The target was a HypC/HybG/HupF family hydrogenase formation chaperone, or one domain of it, with this sequence: MCLAIPGKIINIIGGKATVEYSGESRTAKIVTGHYKIGDYVIVQAGLVIEKVPQKQVRLWKNFLKSTAL

The starting binder was a nanobody of 126 residues: EVQLVESGGGLVQAGGSLRLFCAASGFPDGFFIWAWLRQAPGKRREWVADILDESDIMYADSVKDRFTISRDNAKNTVSLQMNSLKPEDTAIYFCARLDLEFTPRGSRVVRATFYWGQGTQVTVSS

A model of the two together, with the target as the first chain:
């Protein structure tokens, strides 16, 4: 299975997002959808494809708290 | 051969400070959340703090305003600055990571993996 690594949008200028990964940044074009600085997104072929839902990440953070025991 | 290695523990007087460090090695590039956990003698292990990035940080109520978690992506490290230490902060402190793997077409998590290290002892004397 091919897995995706989300990156964080750190800037948006003229329909292009600067997307930060561990130790590097890449530019991706926003063609459709609504994005803002701080969003975690999946990029394919130079395009912003989807936003990682913050609710799903928060659910896993809550799971982390419960499994600490 | 993934590893998390904690350091910076020791003995300190109440009111003092310590800075813990954790270094990760052998991990592939990915999306993950750092955490610090602790276990006091005779008690269950508890969550202390976690960080995704500078705008997504959470603390346990018992350490809020005294502890500061931070991460360095370039060095693949997380640290915990512990100020105004109290005897009740005495514990083994564990570095932990929650690594999340996503599908290419969605933001659906297909695997979540927990890692934690062997821990570093923090002892706060009164």
């Amino acid at each position: 299975m091919c897995l995706a690594i989300p990156g964080k949008i750190i800037n948006i200028i003229g329909g292009k997002a600067t997307v930060e990964y561990s130790g590097e940044s890449r530019t991706a074009k926003i063609v459709t959808g609504h994005y803002k600085i701080g969003d975690y997104v999946i990029v394919q072929a130079g395009l912003v494809i989807e936003k990682v839902p913050q609710k799903q990440v928060r659910l896993w953070k809550n799971f982390l708290k419960s499994t600490a025991l | 051969e993934v590893q998390l290695v904690e350091s910076g523990g020791g003995l300190v007087q109440a009111g003092g400070s310590l800075r813990l460090f954790c270094a990760a090695s052998g991990f592939p590039d990915g999306f993950f959340i750092w955490a610090w956990l602790r276990q006091a003698p005779g008690k269950r292990r508890e969550w202390v703090a976690d960080i995704l990035d500078e705008s997504d940080i959470m603390y346990a109520d018992s350490v809020k305003d005294r502890f500061t978690i931070s991460r360095d992506n370039a060095k693949n490290t997380v640290s915990l600055q512990m100020n105004s230490l109290k005897p009740e902060d005495t514990a083994i402190y564990f570095c932990a990571r929650l690594d999340l793997e996503f599908t290419p077409r969605g933001s659906r998590v297909v695997r979540a993996t927990f890692y934690w290290g062997q821990g570093t002892q923090v002892t706060v004397s009164s």

The site combined the target's N-terminal loop, strand residues including K8 and Y40, and a helical stretch bearing hydrophobic W60 and L64 beside positively charged K61 and K65. The binder approached it mainly through its three variable loops, CDR1, CDR2 and CDR3. Residues are numbered sequentially along each chain, not by an antibody scheme.

All structures and outcomes reported here were computed; none was measured. Each candidate was made from, and compared with, the parent sequence, meaning the best design up to that point. Substitutions were carried forward only where stated.

## Candidate 1: positions 52 and 56

CDR2 received L to I at position 52 and D to G at position 56. Binder L52 had rested against target Y40, and binder D56 had formed a salt bridge with target K61. With these substitutions, the binder was expected to bind less tightly. No reliable bound arrangement emerged, so new contacts could not be assigned, and neither substitution could be singled out.

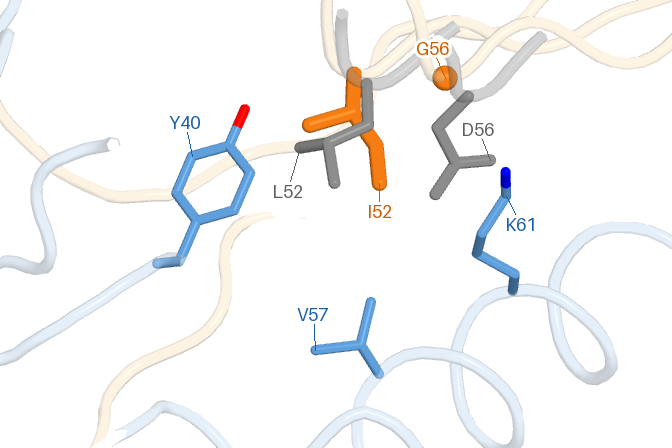
L to I at position 52 and D to G at position 56 near target Y40, V57 and K61, with old side chains gray, new ones orange and target residues blue. Here and below, any dashes link polar atoms that lie close in one sampled model; the text goes by what most predictions agree on, which may be fewer bonds.

## Candidate 2: positions 104 and 106

CDR3 received P to L at position 104 and G to E at position 106. The proline had grazed target C2, A4, I42 and Q44, and the glycine target E50. The modelled binder held the target about as firmly as before. Binder L104 contacted target C2 and A4 and made a main-chain hydrogen bond with C2, while binder E106 stayed peripheral. Binder S107 lost its hydrogen bond to the target K51 backbone, so gains and losses may have cancelled.

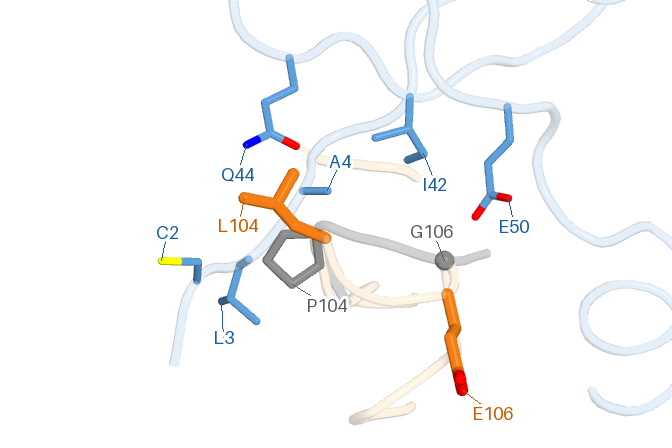
P to L at position 104 and G to E at position 106, with target C2, A4 and E50.

## Candidate 3: positions 31 and 58

F to A at position 31 in CDR1 was paired with M to S at position 58 in CDR2. The phenylalanine had lain against target P6, Y40 and V57; the methionine had only brushed target K61 and K65. Predicted binding was looser than for the parent sequence, and the binder could not be placed with confidence. Removing an aromatic ring from a hydrophobic patch was a plausible cause, but was not tested alone.

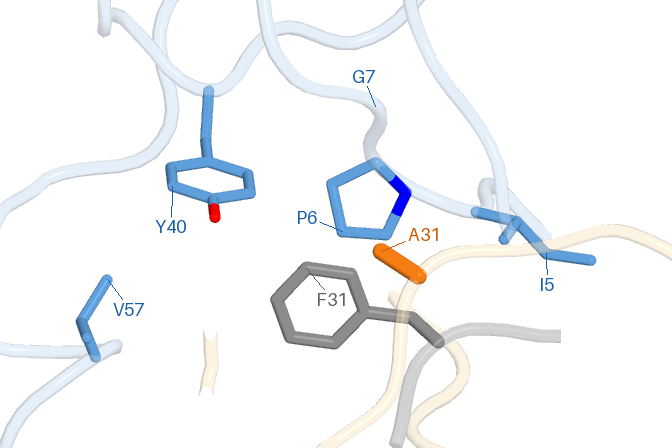
F to A at position 31, with target P6, Y40 and V57.

## Candidate 4: position 98

L to M at position 98 replaced a CDR3 leucine that touched target W60 and L64. The computed effect on complex formation was negligible. Methionine kept those contacts and reached target F63; binder D53 also gained packing with target Y40, and binder P104 a backbone hydrogen bond to target Q44. A flexible hydrophobic chain of similar size apparently served equally well.

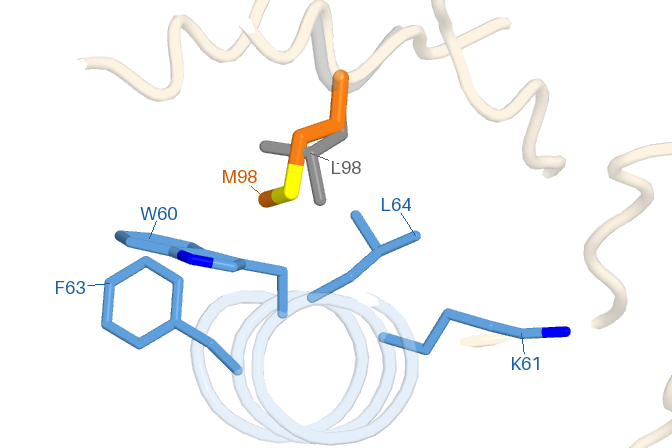
L to M at position 98, with target W60, F63 and L64.

## Candidate 5: position 108

R to Q at position 108 removed a CDR3 charge that had scarcely reached target Q56. When it was introduced, predicted binding held steady. Glutamine made no lasting target contact, although binder V110 now met target M1. The arginine had probably contributed little.

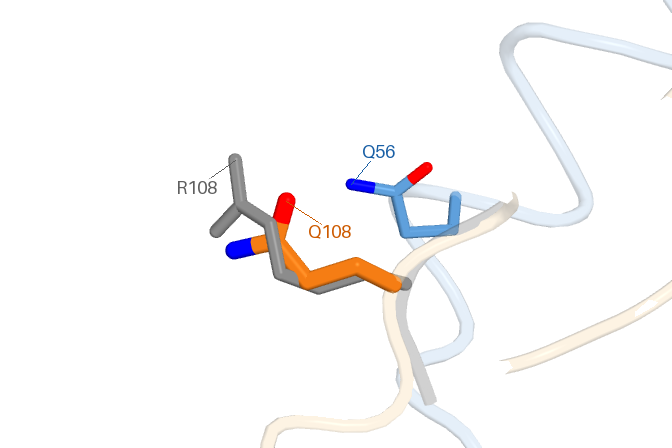
R to Q at position 108, with target Q56.

## Candidate 6: position 101

E to R at position 101 reversed the charge of a CDR3 residue lying against target L3. The candidate was predicted to associate about as readily as the parent sequence. Arginine touched the same leucine, suggesting a contact that depended on the side chain's carbon stem rather than its charge.

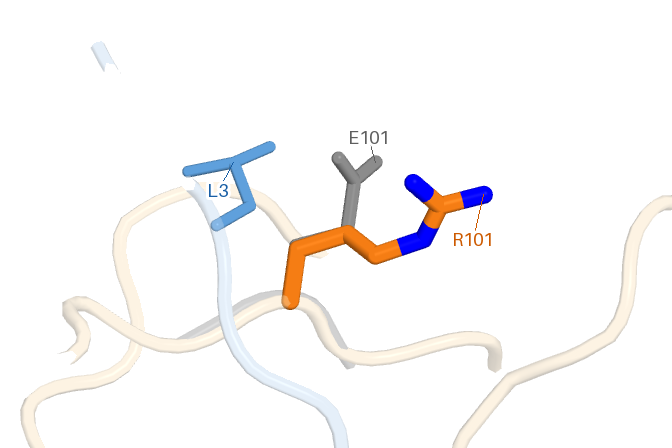
E to R at position 101, with target L3.

## Candidate 7: position 58

M to D at position 58 replaced the CDR2 methionine that skimmed target K61 and K65. With this substitution, the binder was expected to bind more tightly, and it became the parent sequence. The aspartate formed salt bridges with target R58, K61 and K65 and lay against K65, while binder D56 gained a backbone hydrogen bond to target K61. The likely explanation was that a negative charge now complemented a basic patch that methionine had left largely unused.

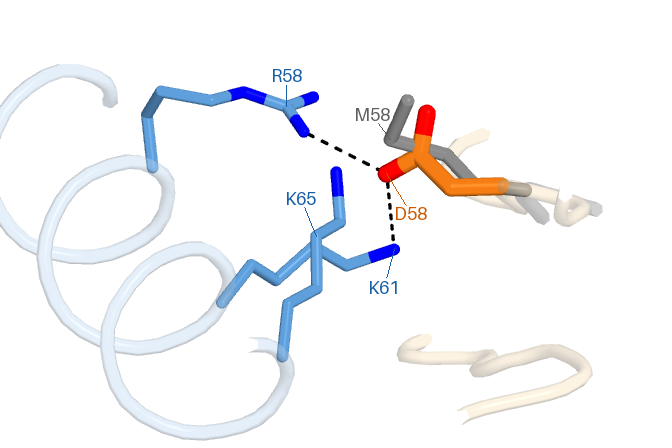
M to D at position 58, with target R58, K61 and K65.

## Candidate 8: position 112

A to M at position 112 enlarged a CDR3 residue that touched target W60. In the model, the binder held the target about as firmly as before. Methionine contacted target F63 instead. Binder F31 and F102 picked up target W60 and binder L52 reached target V57, while binder I33 left target K61. Packing seemed to have been redistributed without net benefit.

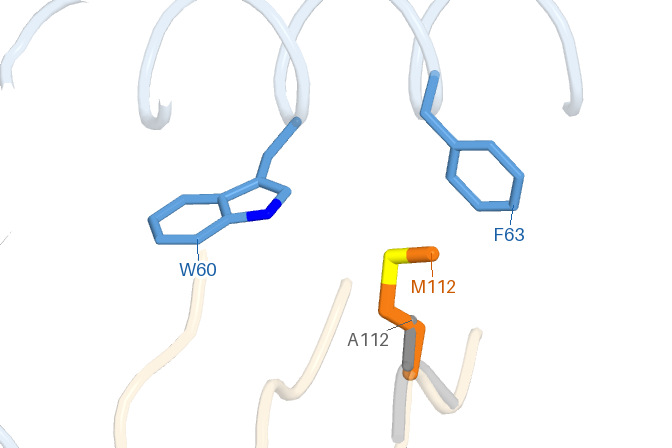
A to M at position 112, with target W60 and F63.

## Candidate 9: positions 56 and 107

D to K at position 56 in CDR2 accompanied S to A at position 107 in CDR3. The aspartate had formed salt bridges with target R58 and K61, also engaging K61 through packing and a backbone hydrogen bond. The serine had touched and hydrogen-bonded to target E50. Predicted binding was tighter than for the parent sequence, and both substitutions were carried forward.

Binder K56 retained only the backbone bond, and binder A107 sat loosely near target I42, E50 to P53, and Q56. Binder L52 and L98 gained contact with target V57 and F63, respectively, while binder I33 left target K61. These contacts did not readily explain the gain or show which substitution supplied it.

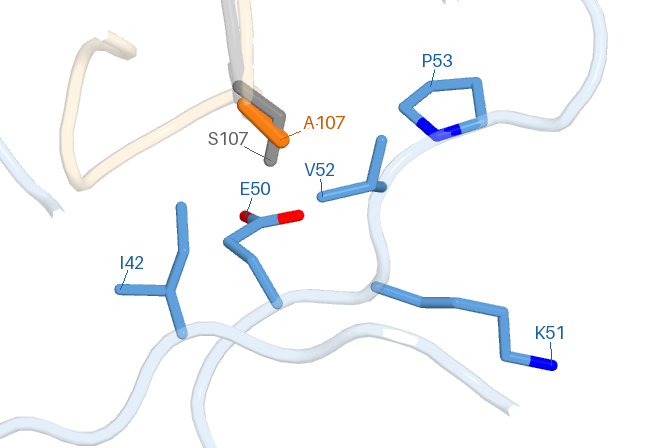
S to A at position 107, with target I42, E50, V52 and P53.

## Candidate 10: position 104

P to A at position 104 replaced the CDR3 proline, which by then rested on target C2 and A4. The computed consequence for complex formation was a gain, and the substitution was kept. Alanine touched target C2 and formed a main-chain hydrogen bond with it. Binder T103 met target M1, and binder A107 gained packing with target V52 and a backbone hydrogen bond to target Q56, although binder E101 left target L3. Proline lacks an amide hydrogen, so alanine probably allowed backbone pairing while adding no bulk.

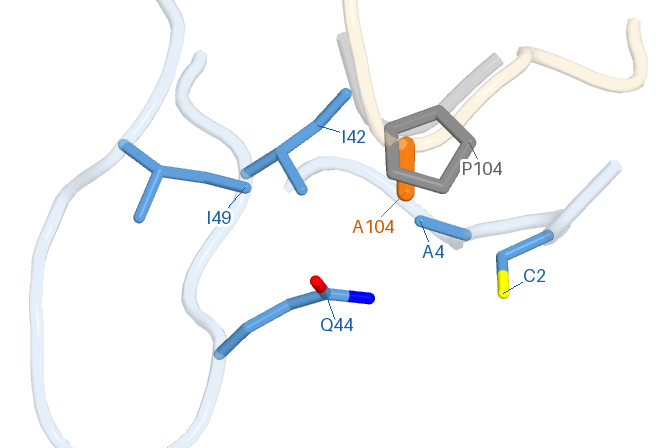
P to A at position 104, with target C2, A4 and Q44.

## Candidate 11: position 98

L to Y at position 98 altered the CDR3 leucine seated against target W60, F63 and L64. When it entered the parent sequence, predicted binding declined. Tyrosine touched the same residues, and binder I33 gained target W60 and K61, so lost contacts did not explain the result. Since methionine had been tolerated, the rigid ring or its polar hydroxyl may have fitted this hydrophobic surface poorly.

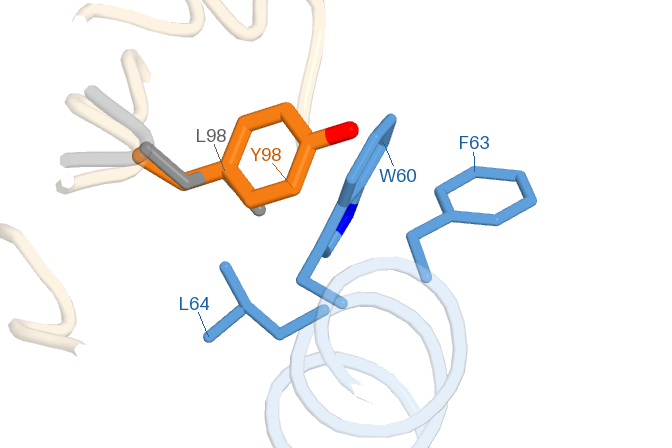
L to Y at position 98, with target W60, F63 and L64.

## Candidate 12: position 56

K to D at position 56 restored the starting CDR2 residue. In the parent sequence, the lysine lay against target Y40, hydrogen-bonded to the target G38 backbone, and bonded to target K61 through its own backbone. The candidate was predicted to associate about as readily. Aspartate kept the bond to target K61 and added packing and a salt bridge there. Either charge therefore seemed acceptable, pointing to alanine at position 107 as the likelier source of the gain in candidate 9.

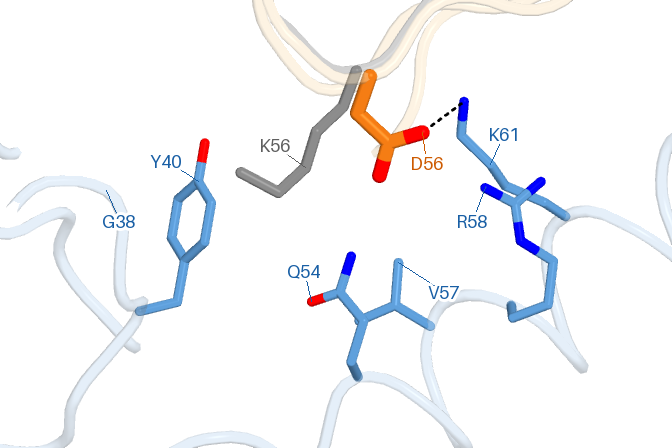
K to D at position 56, with target G38, Y40 and K61.

## Candidate 13: positions 106 and 109

CDR3 received G to Y at position 106 and V to Y at position 109. The glycine backbone had hydrogen-bonded to target E50, and the valine had leaned on target W60. With both tyrosines, the binder was expected to bind far less tightly. Binder Y106 merely grazed target E50, and binder Y109 found no stable partner. Binder A107 gained contact with target E50 but lost its bond to target Q56. The bulky rings may have displaced the loop, though their effects could not be separated.

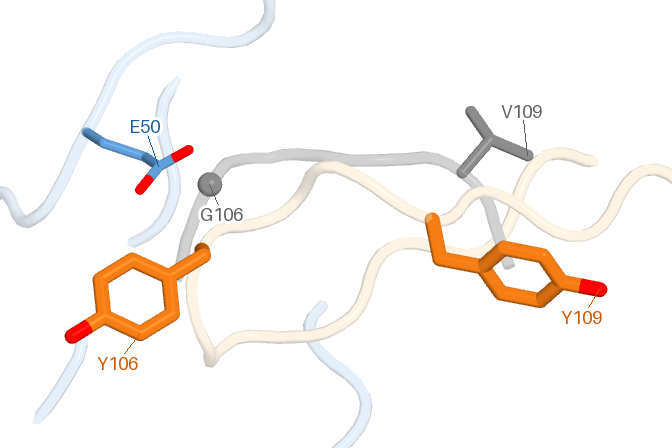
G to Y at position 106 and V to Y at position 109, with target E50 and the old binder superimposed on the new pose.

## Candidate 14: position 54

E to D at position 54 shortened a CDR2 side chain that by then only skirted target K8. The modelled binder held the target about as firmly as before. Aspartate had no persistent target contact, while binder V110 and F114 reached target M1 and L69, respectively. Position 54 appeared marginal in this parent sequence.

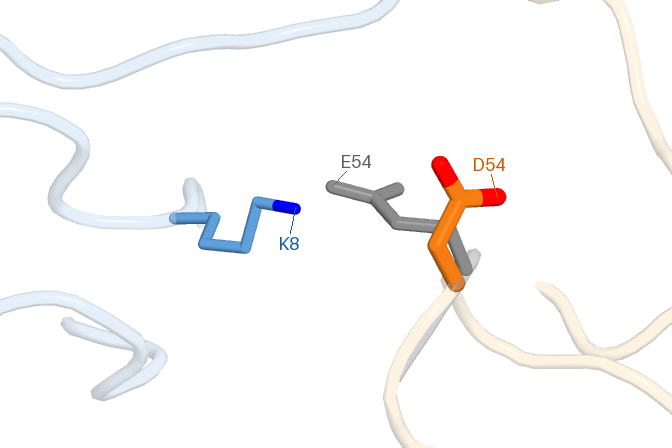
E to D at position 54, with target K8.

## Candidate 15: position 29

D to E at position 29 lengthened a CDR1 residue in faint contact with target I5. Predicted binding was on par with the parent sequence. Glutamate settled against target I5 but also approached target E24, so repulsion between like charges may have offset the added packing.

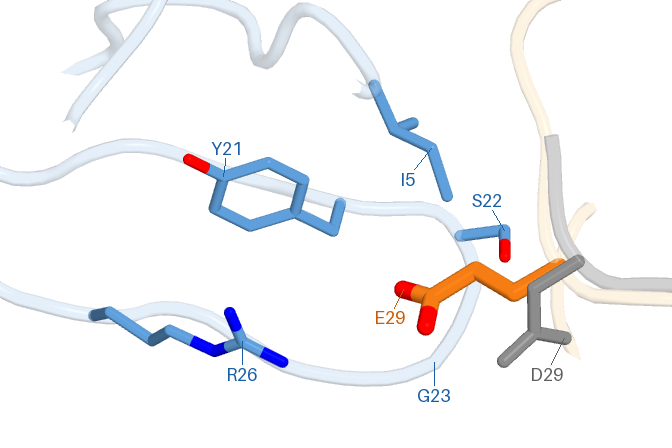
D to E at position 29, with target I5, Y21 and S22.

## Candidate 16: position 104

A to R at position 104 replaced the CDR3 alanine that touched target C2 and paired with its backbone. The computed consequence for complex formation was a loss. Arginine preserved those interactions and reached target A4 and Q44, while binder V110 met target M1. The backbone bond was evidently not sufficient: accommodating a long, charged side chain probably cost more than the extra contacts returned.

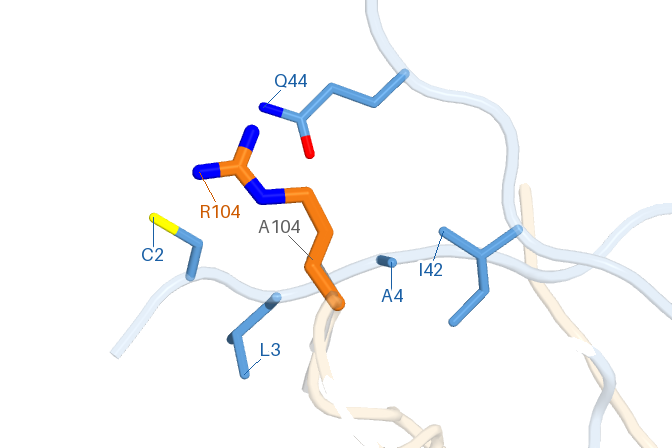
A to R at position 104, with target C2, A4 and Q44.

## Candidate 17: position 52

L to I at position 52, this time alone, changed the CDR2 leucine lying against target Y40. On its introduction, predicted binding declined. Isoleucine touched target Y40 and K61, but binder A107 lost contact with target V52. Branching closer to the backbone may have altered how the binder sat, and could also have contributed to the loss in candidate 1.

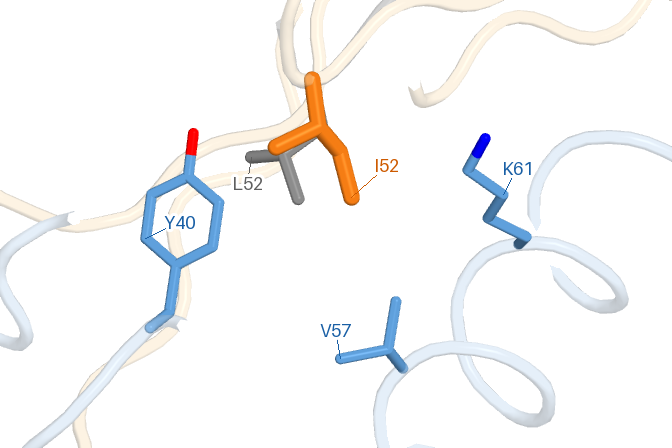
L to I at position 52, with target Y40, V57 and K61.

## Candidate 18: positions 30 and 52

G to A at position 30 in CDR1 was combined with L to H at position 52 in CDR2. The glycine had brushed target I5 and S22, and the leucine had contacted target Y40. The candidate was predicted to associate less readily than the parent sequence. Alanine hardly reached target I5, while histidine touched target Y40, V57 and K61. Binder F31, I33 and F114 gained target V57, K61 and L69, respectively. The added contacts did not explain the loss; a preference for leucine's shape was plausible, but an effect of position 30 could not be excluded.

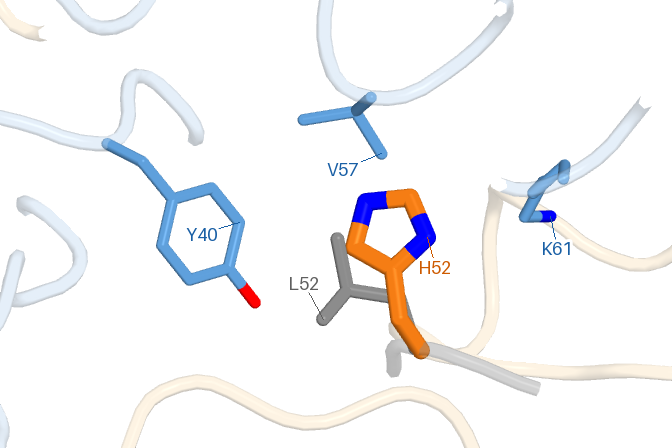
L to H at position 52, with target Y40, V57 and K61.

## Candidate 19: position 58

D to I at position 58 replaced the CDR2 aspartate that formed a salt bridge with target K61 and rested on target K65. With isoleucine, the binder was expected to bind far less tightly. The new side chain only grazed target K61. Together with the earlier comparison against methionine, this suggested that negative charge was what this position needed.

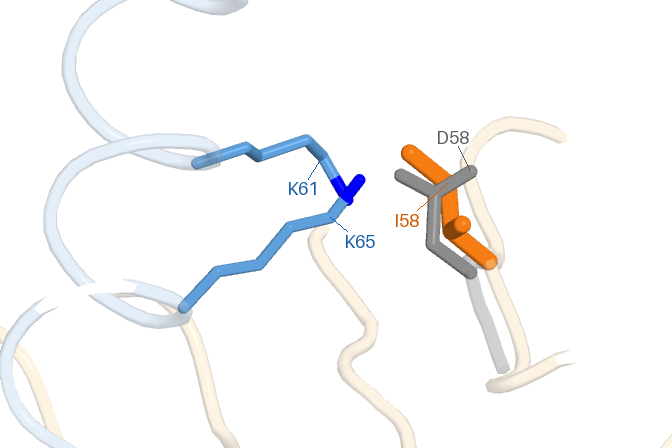
D to I at position 58, with target K61 and K65.

## Final design and target preferences

The best design overall was candidate 10: EVQLVESGGGLVQAGGSLRLFCAASGFPDGFFIWAWLRQAPGKRREWVADILDESKIDYADSVKDRFTISRDNAKNTVSLQMNSLKPEDTAIYFCARLDLEFTARGARVVRATFYWGQGTQVTVSS

It carried D to K at position 56, M to D at position 58, P to A at position 104 and S to A at position 107. Its predicted binding was far better than that of the starting binder, with moderate confidence in the modelled interface.

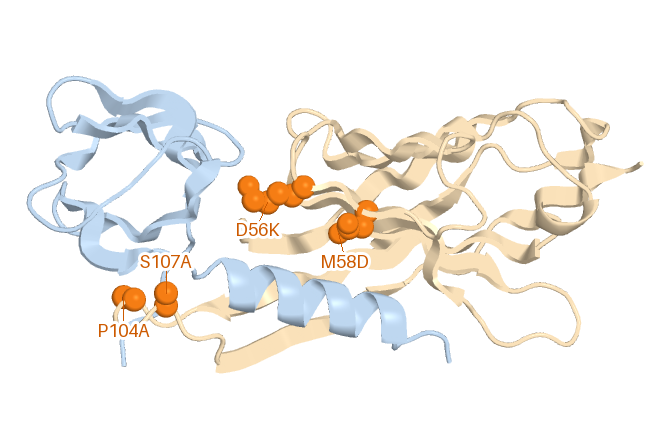
The whole final complex, with the target pale blue, the binder pale orange and side chains that differ from the start shown as orange spheres.

The predictions favored aspartate at binder position 58, facing target K61 and K65. In CDR3 they favored small residues: alanine at position 104, whose backbone paired with target C2, and probably alanine at position 107, beside target V52 and Q56. They also favored leucine at position 52 against target Y40, and leucine or methionine at position 98 against target W60, F63 and L64.

Binder F31 and V109 supplied further hydrophobic packing, but were changed only alongside other residues. Salt bridges from binder D50 and D53 to target K61 and K8, respectively, and backbone pairing between binder F102 and target A4 appeared in both the starting and final models but went untested. Binder positions 29, 54, 56, 101, 108 and 112 tolerated the single substitutions tried.

The predictions disfavored a hydrophobic residue at position 58, arginine at 104, tyrosine at 98, isoleucine and possibly histidine at 52, and tyrosines at 106 and 109 together. Overall, they rewarded well-placed charge and fitting side-chain shape more consistently than additional contacts.